Antibody Fv variants against bleomycin resistance protein

The target is a bacterial bleomycin resistance protein: MAIIPTVKCSAIARSIAFYTEVLDFEVRREWSDKTDPGFAWLIRAGDVLHLSSHSGDGVFGQAVVVEVTGIDALFETFLSRGLKTPASPDSPVHEGPLDQSWGTREFYVDDPDGNTLRFTQR

The starting antibody Fv has a heavy chain (HC) and a light chain (LC): VH: EVQLVQSGAEVKKPGASVKVSCKASGYTFTDYAMHWVRQAPGQGLEWIGYILPKNGITTYRRKFQGRVTMTADTSTSTVYMELSSLRSEDTAVYYCARDDEDTNAFDYWGQGTLVTVSS VL: DVQVTQSPSSLSASVGDRVTITCRSSQSITVVDDYNFLSWYLHKPGKAPQLLIYEASNRASGVPDRFSGSGSGTDFTLTISSLQPEDFATYYCQQRLYKPWTFGQGTKVEIK

Predicted starting complex, target first:
Amino acid sequence: MAIIPTVKCSAIARSIAFYTEVLDFEVRREWSDKTDPGFAWLIRAGDVLHLSSHSGDGVFGQAVVVEVTGIDALFETFLSRGLKTPASPDSPVHEGPLDQSWGTREFYVDDPDGNTLRFTQR
Amino acid sequence: EVQLVQSGAEVKKPGASVKVSCKASGYTFTDYAMHWVRQAPGQGLEWIGYILPKNGITTYRRKFQGRVTMTADTSTSTVYMELSSLRSEDTAVYYCARDDEDTNAFDYWGQGTLVTVSS
Amino acid sequence: DVQVTQSPSSLSASVGDRVTITCRSSQSITVVDDYNFLSWYLHKPGKAPQLLIYEASNRASGVPDRFSGSGSGTDFTLTISSLQPEDFATYYCQQRLYKPWTFGQGTKVEIK
Repeated sequence: MAIIPTVKCSAIARSIAFYTEVLDFEVRREWSDKTDPGFAWLIRAGDVLHLSSHSGDGVFGQAVVVEVTGIDALFETFLSRGLKTPASPDSPVHEGPLDQSWGTREFYVDDPDGNTLRFTQR
Repeated sequence: EVQLVQSGAEVKKPGASVKVSCKASGYTFTDYAMHWVRQAPGQGLEWIGYILPKNGITTYRRKFQGRVTMTADTSTSTVYMELSSLRSEDTAVYYCARDDEDTNAFDYWGQGTLVTVSS
Repeated sequence: DVQVTQSPSSLSASVGDRVTITCRSSQSITVVDDYNFLSWYLHKPGKAPQLLIYEASNRASGVPDRFSGSGSGTDFTLTISSLQPEDFATYYCQQRLYKPWTFGQGTKVEIK
């Protein structure tokens, strides 16, 4: 049994491409739409995330925690795939993995619609 | 008909590099990832990594990171895998394999390229 | 890495026999009870591997119905209901949920 987050997107195909090409997600095409409004199943390391471009399925700007191992190497891999980091100094955790005062090491990734994935290593 | 045709066998000395090609036909080349898998003599299959031909994004198995480079030429529908700093344990048959997102499996494979590394 | 282990490593069988090969994953490769990230391949020397089964139980295009797959979680089975002469080969399972994607060590099916 699992809790499956639904992340709102504005363009399902664009979001599928970002999550699968940069962030190591896999898409289950049989259960995923190619056009909007649509719904997609993404899987990463055994965990499921849904994307939805339906108007009733949430709001933009949500956060999802993604627990990982090897976080520094993972970030370098995402950069090699074209992950862009913000130019702003206001969020150092978007510029790479940082140790947090509550005991984790984390970096944040914003998707094309401004939702944030918080990659977290305990 | 989908076909993956690989370059011919190679004999190399330790420390050299090898570049194996895989020419695709019968489908839209840029729609599918291309993977590489090898089989050493008397051993099973080992996944090496993949390339997305449409944009050149690659992912390599960690043991090959730093020694393997995959590239794609969309004008010839050909993927290349280069493995450097060859060792005797790199002697294997190398396969390209097309990844099918609908099945999450390798639905078509090349015929294989034997690379022999002899001291 | 997620390891997948096949049993047996080899077997001898006659044409017409029912053959069962198992594949066990070191951790679950099933998502949401139904989505099994396991495939089966057939491989003959000198030839390209051939996809037989994807998502644990679905036959690939052109694969005869004597091949069937089942299982979930960590335990998966390939069954050949009536072995044919062309089925003498090495069979591999592969998990594709956790990178690096890993293959079983293979099961060689030989003529008795």

The site mixes charged and nonpolar surfaces. HC CDR-H2 meets the target's helical residues Glu21 and Arg81, while CDR-H3 reaches target Arg29 in a loop. The LC covers the target's strand residues Trp41 and Ile43 and loop residues Trp31, Ala45 and Gly46, and pairs with the charges of target Asp24, Glu26 and Arg28. Residues are numbered sequentially along each chain, not by an antibody scheme.

Every structure and binding outcome here comes from computation rather than experiment. Each candidate is compared with the parent, meaning the best design so far.

1. HC E101R, in CDR-H3, is predicted to be harmful. In the parent, HC Glu101 lies against target Arg29 and forms a salt bridge with it. The candidate cannot be placed reliably on the target, but the likely problem is that reversing the charge turns an attraction into a repulsion between two arginines.

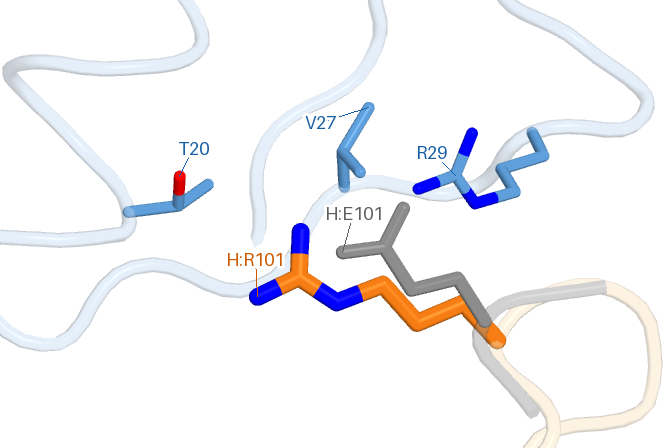
HC E101R is shown near target Thr20, Val27 and Arg29, with the old side chain in gray, the new one in orange and target residues in blue. Dashes in these pictures mark polar contacts in a single prediction; only those that persist from model to model count as bonds in the text.

2. With HC I57F, in CDR-H2, the Fv is predicted to bind more weakly. HC Ile57 rests against target Glu21 and Arg81, whose side chains offer nonpolar carbon stems as well as charged tips. Where the phenylalanine would sit is uncertain; its broad, rigid ring may suit this space less well than a compact, branched side chain.

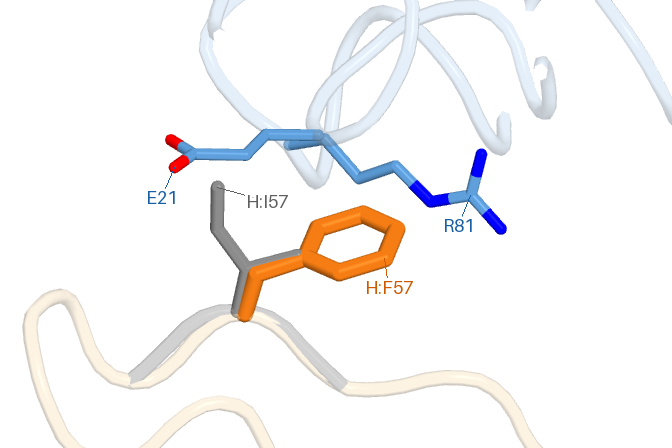
HC I57F is overlaid on the parent's pose beside target Glu21 and Arg81.

3. The neighbouring mutation HC T58D is predicted to be harmful. HC Thr58 only grazes target Arg81, and the candidate yields no dependable model of the complex, so the contacts do not explain the result. Placing an acid near an arginine does not guarantee a useful salt bridge.

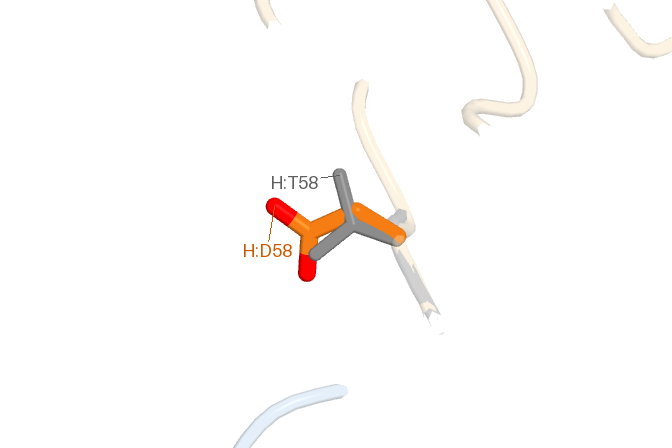
HC T58D is overlaid on the parent's pose, with no target residue near enough to be drawn.

4. HC T59S, also in CDR-H2, gives a candidate predicted to bind more weakly. The parent's threonine hydrogen-bonds to target Arg81. Serine keeps a hydroxyl but lacks the methyl group that restricts threonine's orientation, so it may hold that bond less well. Its own position is too uncertain to confirm this.

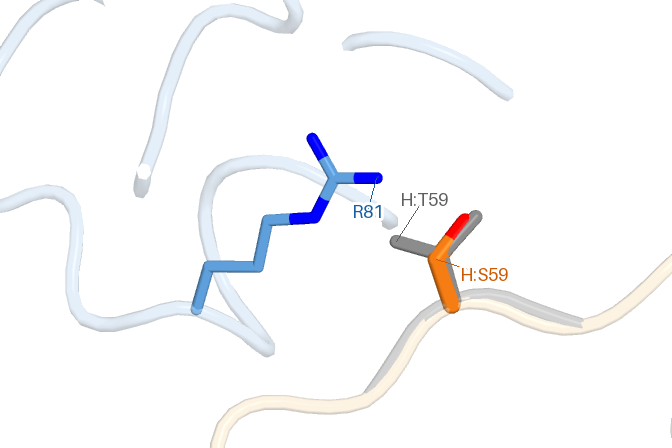
HC T59S is superimposed on the parent's pose next to target Arg81.

5. HC I57D is predicted to be harmful. It replaces the isoleucine lying against target Glu21 and Arg81 with a short acid, whose contacts are unresolved. Although aspartate could in principle pair with the arginine, it gives up nonpolar surface and brings a negative charge toward the glutamate, and either cost could matter.

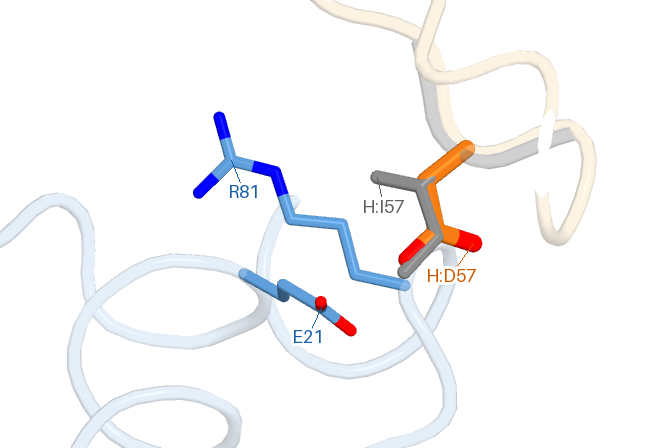
HC I57D appears on the parent's pose with target Glu21 and Arg81.

6. In CDR-L3, the LC Y98N candidate is predicted to bind more weakly. LC Tyr98 covers target Ala45 and Gly46, small residues that leave the loop backbone accessible. No trustworthy arrangement emerges for asparagine, which may simply be too short to cover this surface.

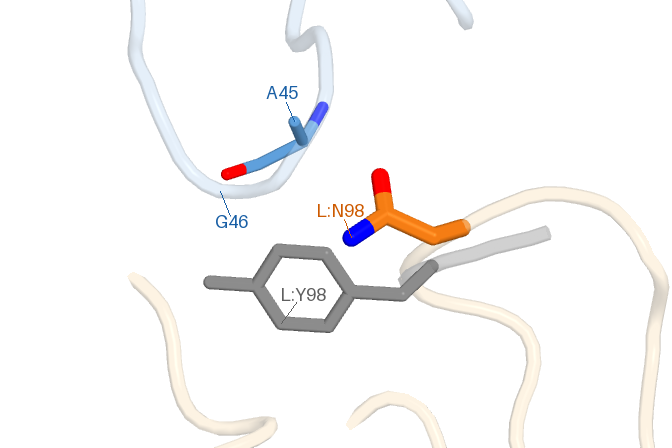
LC Y98N is shown beside target Ala45 and Gly46.

7. Back in CDR-H2, HC I57L is predicted to be harmful. Leucine matches isoleucine in size and nonpolar character, yet the parent's fit against target Glu21 and Arg81 gives way to an uncertain placement. With aromatic, acidic and now isomeric replacements all disfavored, the position seems to depend on isoleucine's particular shape, which branches close to the backbone.

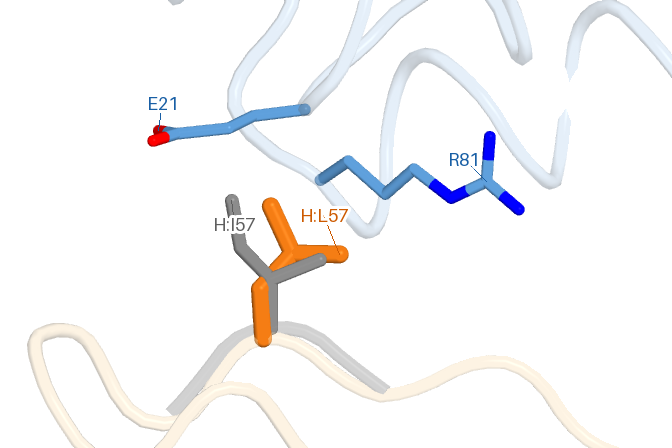
HC I57L is laid over the parent's pose near target Glu21 and Arg81.

8. The candidate carrying LC Y35K, in CDR-L1, is predicted to bind more weakly. LC Tyr35 nestles against target Arg28, Trp31 and Trp41. The lysine cannot be located with confidence, but a positive charge is plausibly unwelcome beside an arginine and two largely nonpolar rings.

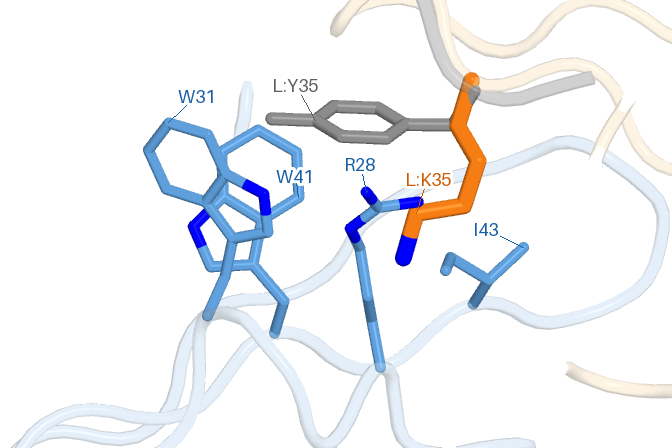
LC Y35K is overlaid on the parent's pose among target Arg28, Trp31, Trp41 and Ile43.

9. LC L97W, in CDR-L3, is predicted to be harmful. LC Leu97 sits against target Gly46, where the absence of a side chain allows a close approach. Tryptophan may be too bulky for such close quarters, although the modelled complex is too unreliable to demonstrate a clash.

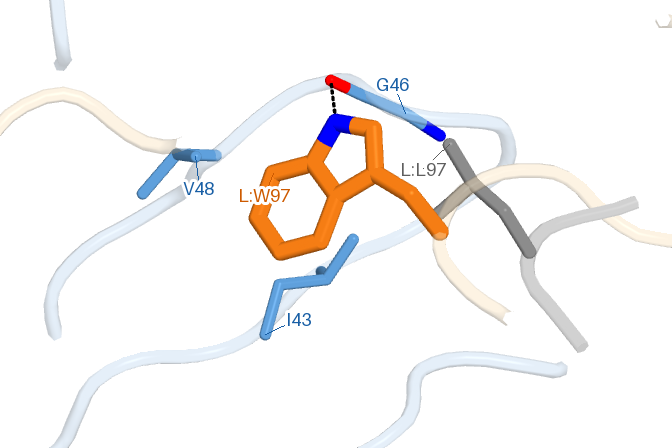
LC L97W is shown with target Ile43, Gly46 and Val48.

10. With LC L97A at the same position, the Fv is predicted to bind more weakly. Alanine probably cannot reach target Gly46 as leucine does, though its placement is unsettled. Since both a larger and a smaller residue fare worse, a medium-sized side chain appears to fit best.

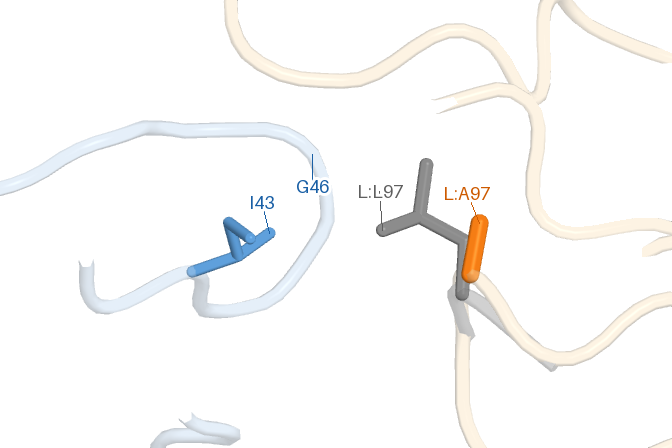
LC L97A is superimposed on the parent's pose beside target Ile43 and Gly46.

11. In CDR-L2, LC E55W is predicted to be harmful. LC Glu55 forms a salt bridge with target Arg28 but also lies near the like charge of target Glu30. Tryptophan removes both the attraction and the repulsion, and no clear binding geometry results. The salt bridge may be worth more than the repulsion costs, or the large ring may fit poorly. The starting design remains the parent.

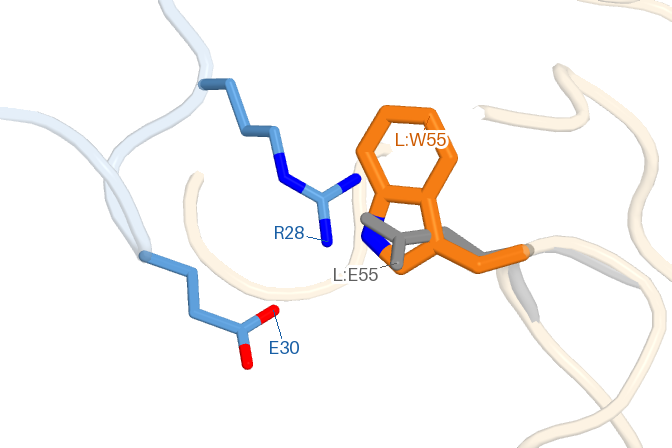
LC E55W appears on the parent's pose with target Arg28 and Glu30.

12. In CDR-H3, HC N104F is predicted to be helpful. HC Asn104 only brushes target Val27, whereas phenylalanine lies against target Glu26 and Arg28. The ring probably fills underused space along the carbon stems of these charged residues. LC Lys99 loses its salt bridge to target Glu26, but the balance is still favorable, and this candidate becomes the parent.

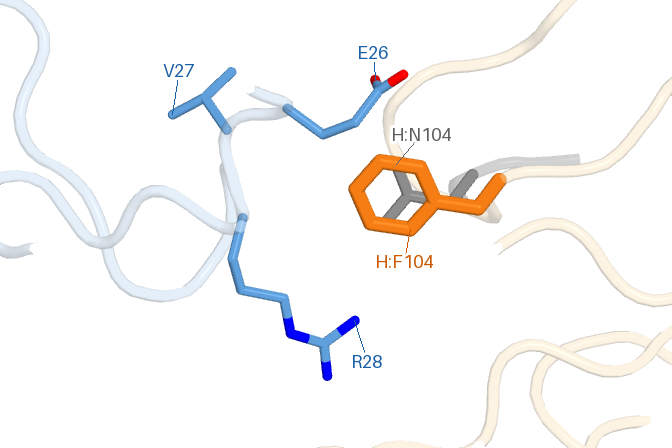
HC N104F is shown near target Glu26, Val27 and Arg28.

13. LC Y98Q is predicted to be harmless, leaving the design about level with the parent. Here LC Tyr98 contacts target Ala45, and glutamine does the same, while LC Leu97 loses its contact with target Gly46. Glutamine's extra length over asparagine suggests that reach matters more than an aromatic ring, though the two mutations have different parents. Tyrosine is retained.

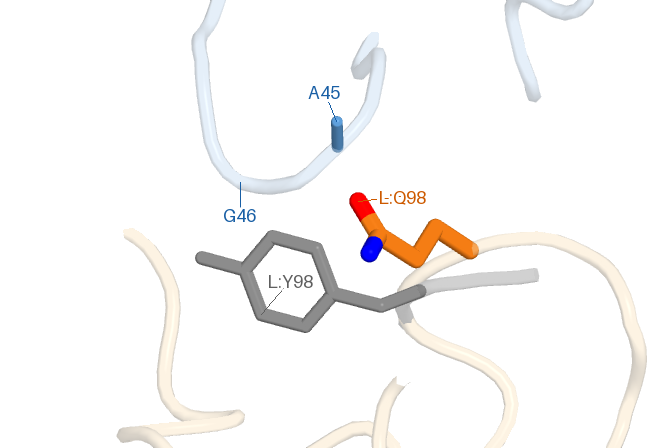
LC Y98Q is shown beside target Ala45 and Gly46.

14. With LC W101Y, in CDR-L3, the Fv is predicted to bind more tightly. LC Trp101 lies against target Glu26 in the starting design but hardly meets it in the current parent. Tyrosine makes a hydrogen bond to that glutamate. Its hydroxyl is a good donor for a carboxylate, which probably accounts for the gain. The mutation is carried forward with HC N104F.

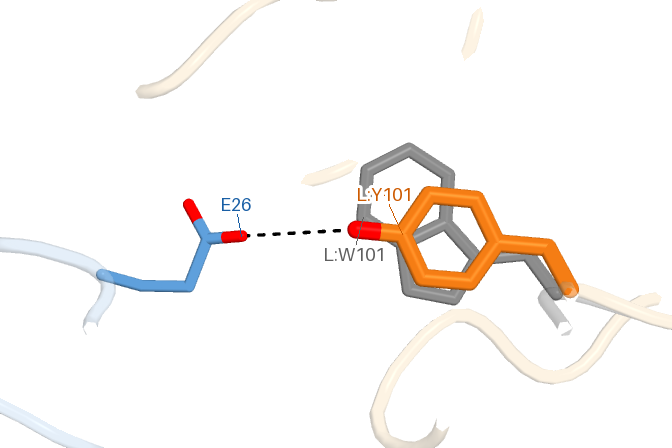
LC W101Y is shown next to target Glu26.

15. The LC V31D candidate, mutated in CDR-L1, is predicted to bind far more weakly. LC Val31 is tucked against target Ile43 and Gly46, a patch with no charge to complement an acid. The new complex cannot be modelled with confidence, but stripping water from a carboxylate to bury it here would probably be costly. The parent keeps its valine.

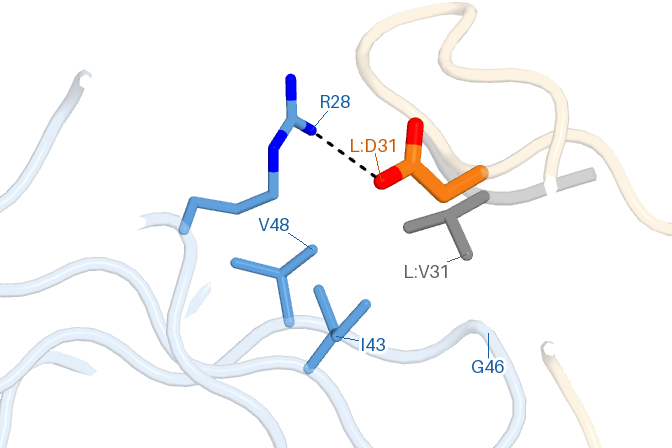
LC V31D is shown among target Arg28, Ile43, Gly46 and Val48.

16. LC Y35M, in the same loop, is predicted to be helpful. In this parent LC Tyr35 leans only on target Arg28, while methionine reaches target Arg28, Trp31 and Ile43. Elsewhere, LC Val32 and LC Asp34 gain contact with target Trp31, and HC Phe104 recovers a contact with target Arg28 that is missing in the parent, although LC Phe37 loses touch with target Ile43. Methionine is flexible like lysine but uncharged, which may let it settle into this patch and bring its neighbours closer. The mutation is kept.

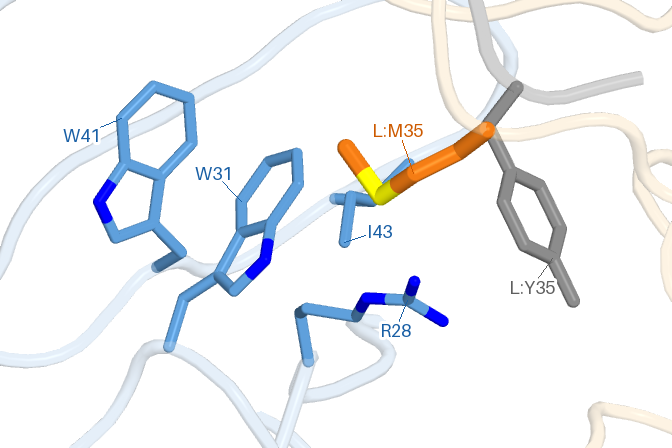
LC Y35M is shown among target Arg28, Trp31, Trp41 and Ile43.

The best design overall combines HC N104F with LC Y35M/W101Y. Its interface is modelled with confidence, and it is predicted to bind far more tightly than the starting Fv.

Its sequence is: VH: EVQLVQSGAEVKKPGASVKVSCKASGYTFTDYAMHWVRQAPGQGLEWIGYILPKNGITTYRRKFQGRVTMTADTSTSTVYMELSSLRSEDTAVYYCARDDEDTFAFDYWGQGTLVTVSS VL: DVQVTQSPSSLSASVGDRVTITCRSSQSITVVDDMNFLSWYLHKPGKAPQLLIYEASNRASGVPDRFSGSGSGTDFTLTISSLQPEDFATYYCQQRLYKPYTFGQGTKVEIK

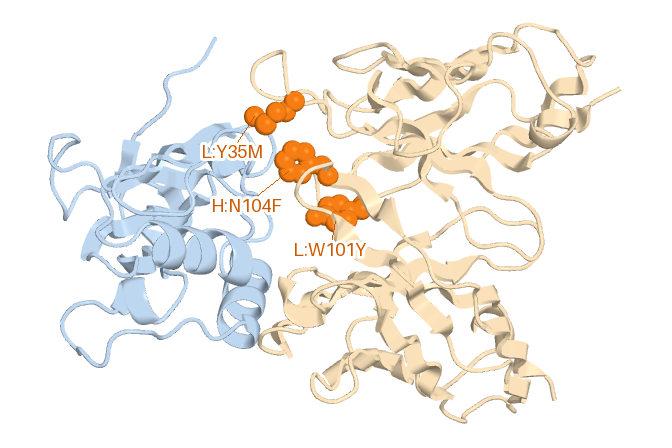
The whole final complex shows the target in pale blue and the Fv in pale orange, with the side chains of HC N104F and LC Y35M/W101Y as orange spheres.

Against this target, the predictions favor well-fitted nonpolar side chains over the patch formed by target Trp31, Trp41, Ile43, Ala45 and Gly46. LC Val31, Val32 and Met35 cover much of it, helped by the medium-sized LC Leu97. LC position 98 appears to need enough reach to meet target Ala45, which either tyrosine or glutamine supplies.

Around that patch, the favored design matches the target's charges. HC Glu101 pairs with target Arg29 and LC Glu55 with target Arg28, while HC Lys54, LC Lys99 and LC Arg96 pair with target Glu21, Asp24 and Glu26, respectively. Hydrogen bonds join HC Asn55 to target Glu21, HC Thr59 to target Arg81 and LC Tyr101 to target Glu26. The roles of the binder's basic residues and HC Asn55 rest on modelled contacts alone, since no candidate changes them. Charged target residues also offer packing surface, with the predictions preferring phenylalanine at HC 104 against target Arg28, and isoleucine at HC 57 against target Glu21 and Arg81.

The predictions disfavor adding charge at LC 31, LC 35, HC 57 or HC 58, replacing the acids that face the target's arginines, and greatly changing the size of LC Leu97. Even conservative mutations at HC Ile57 and Thr59 are predicted to weaken binding.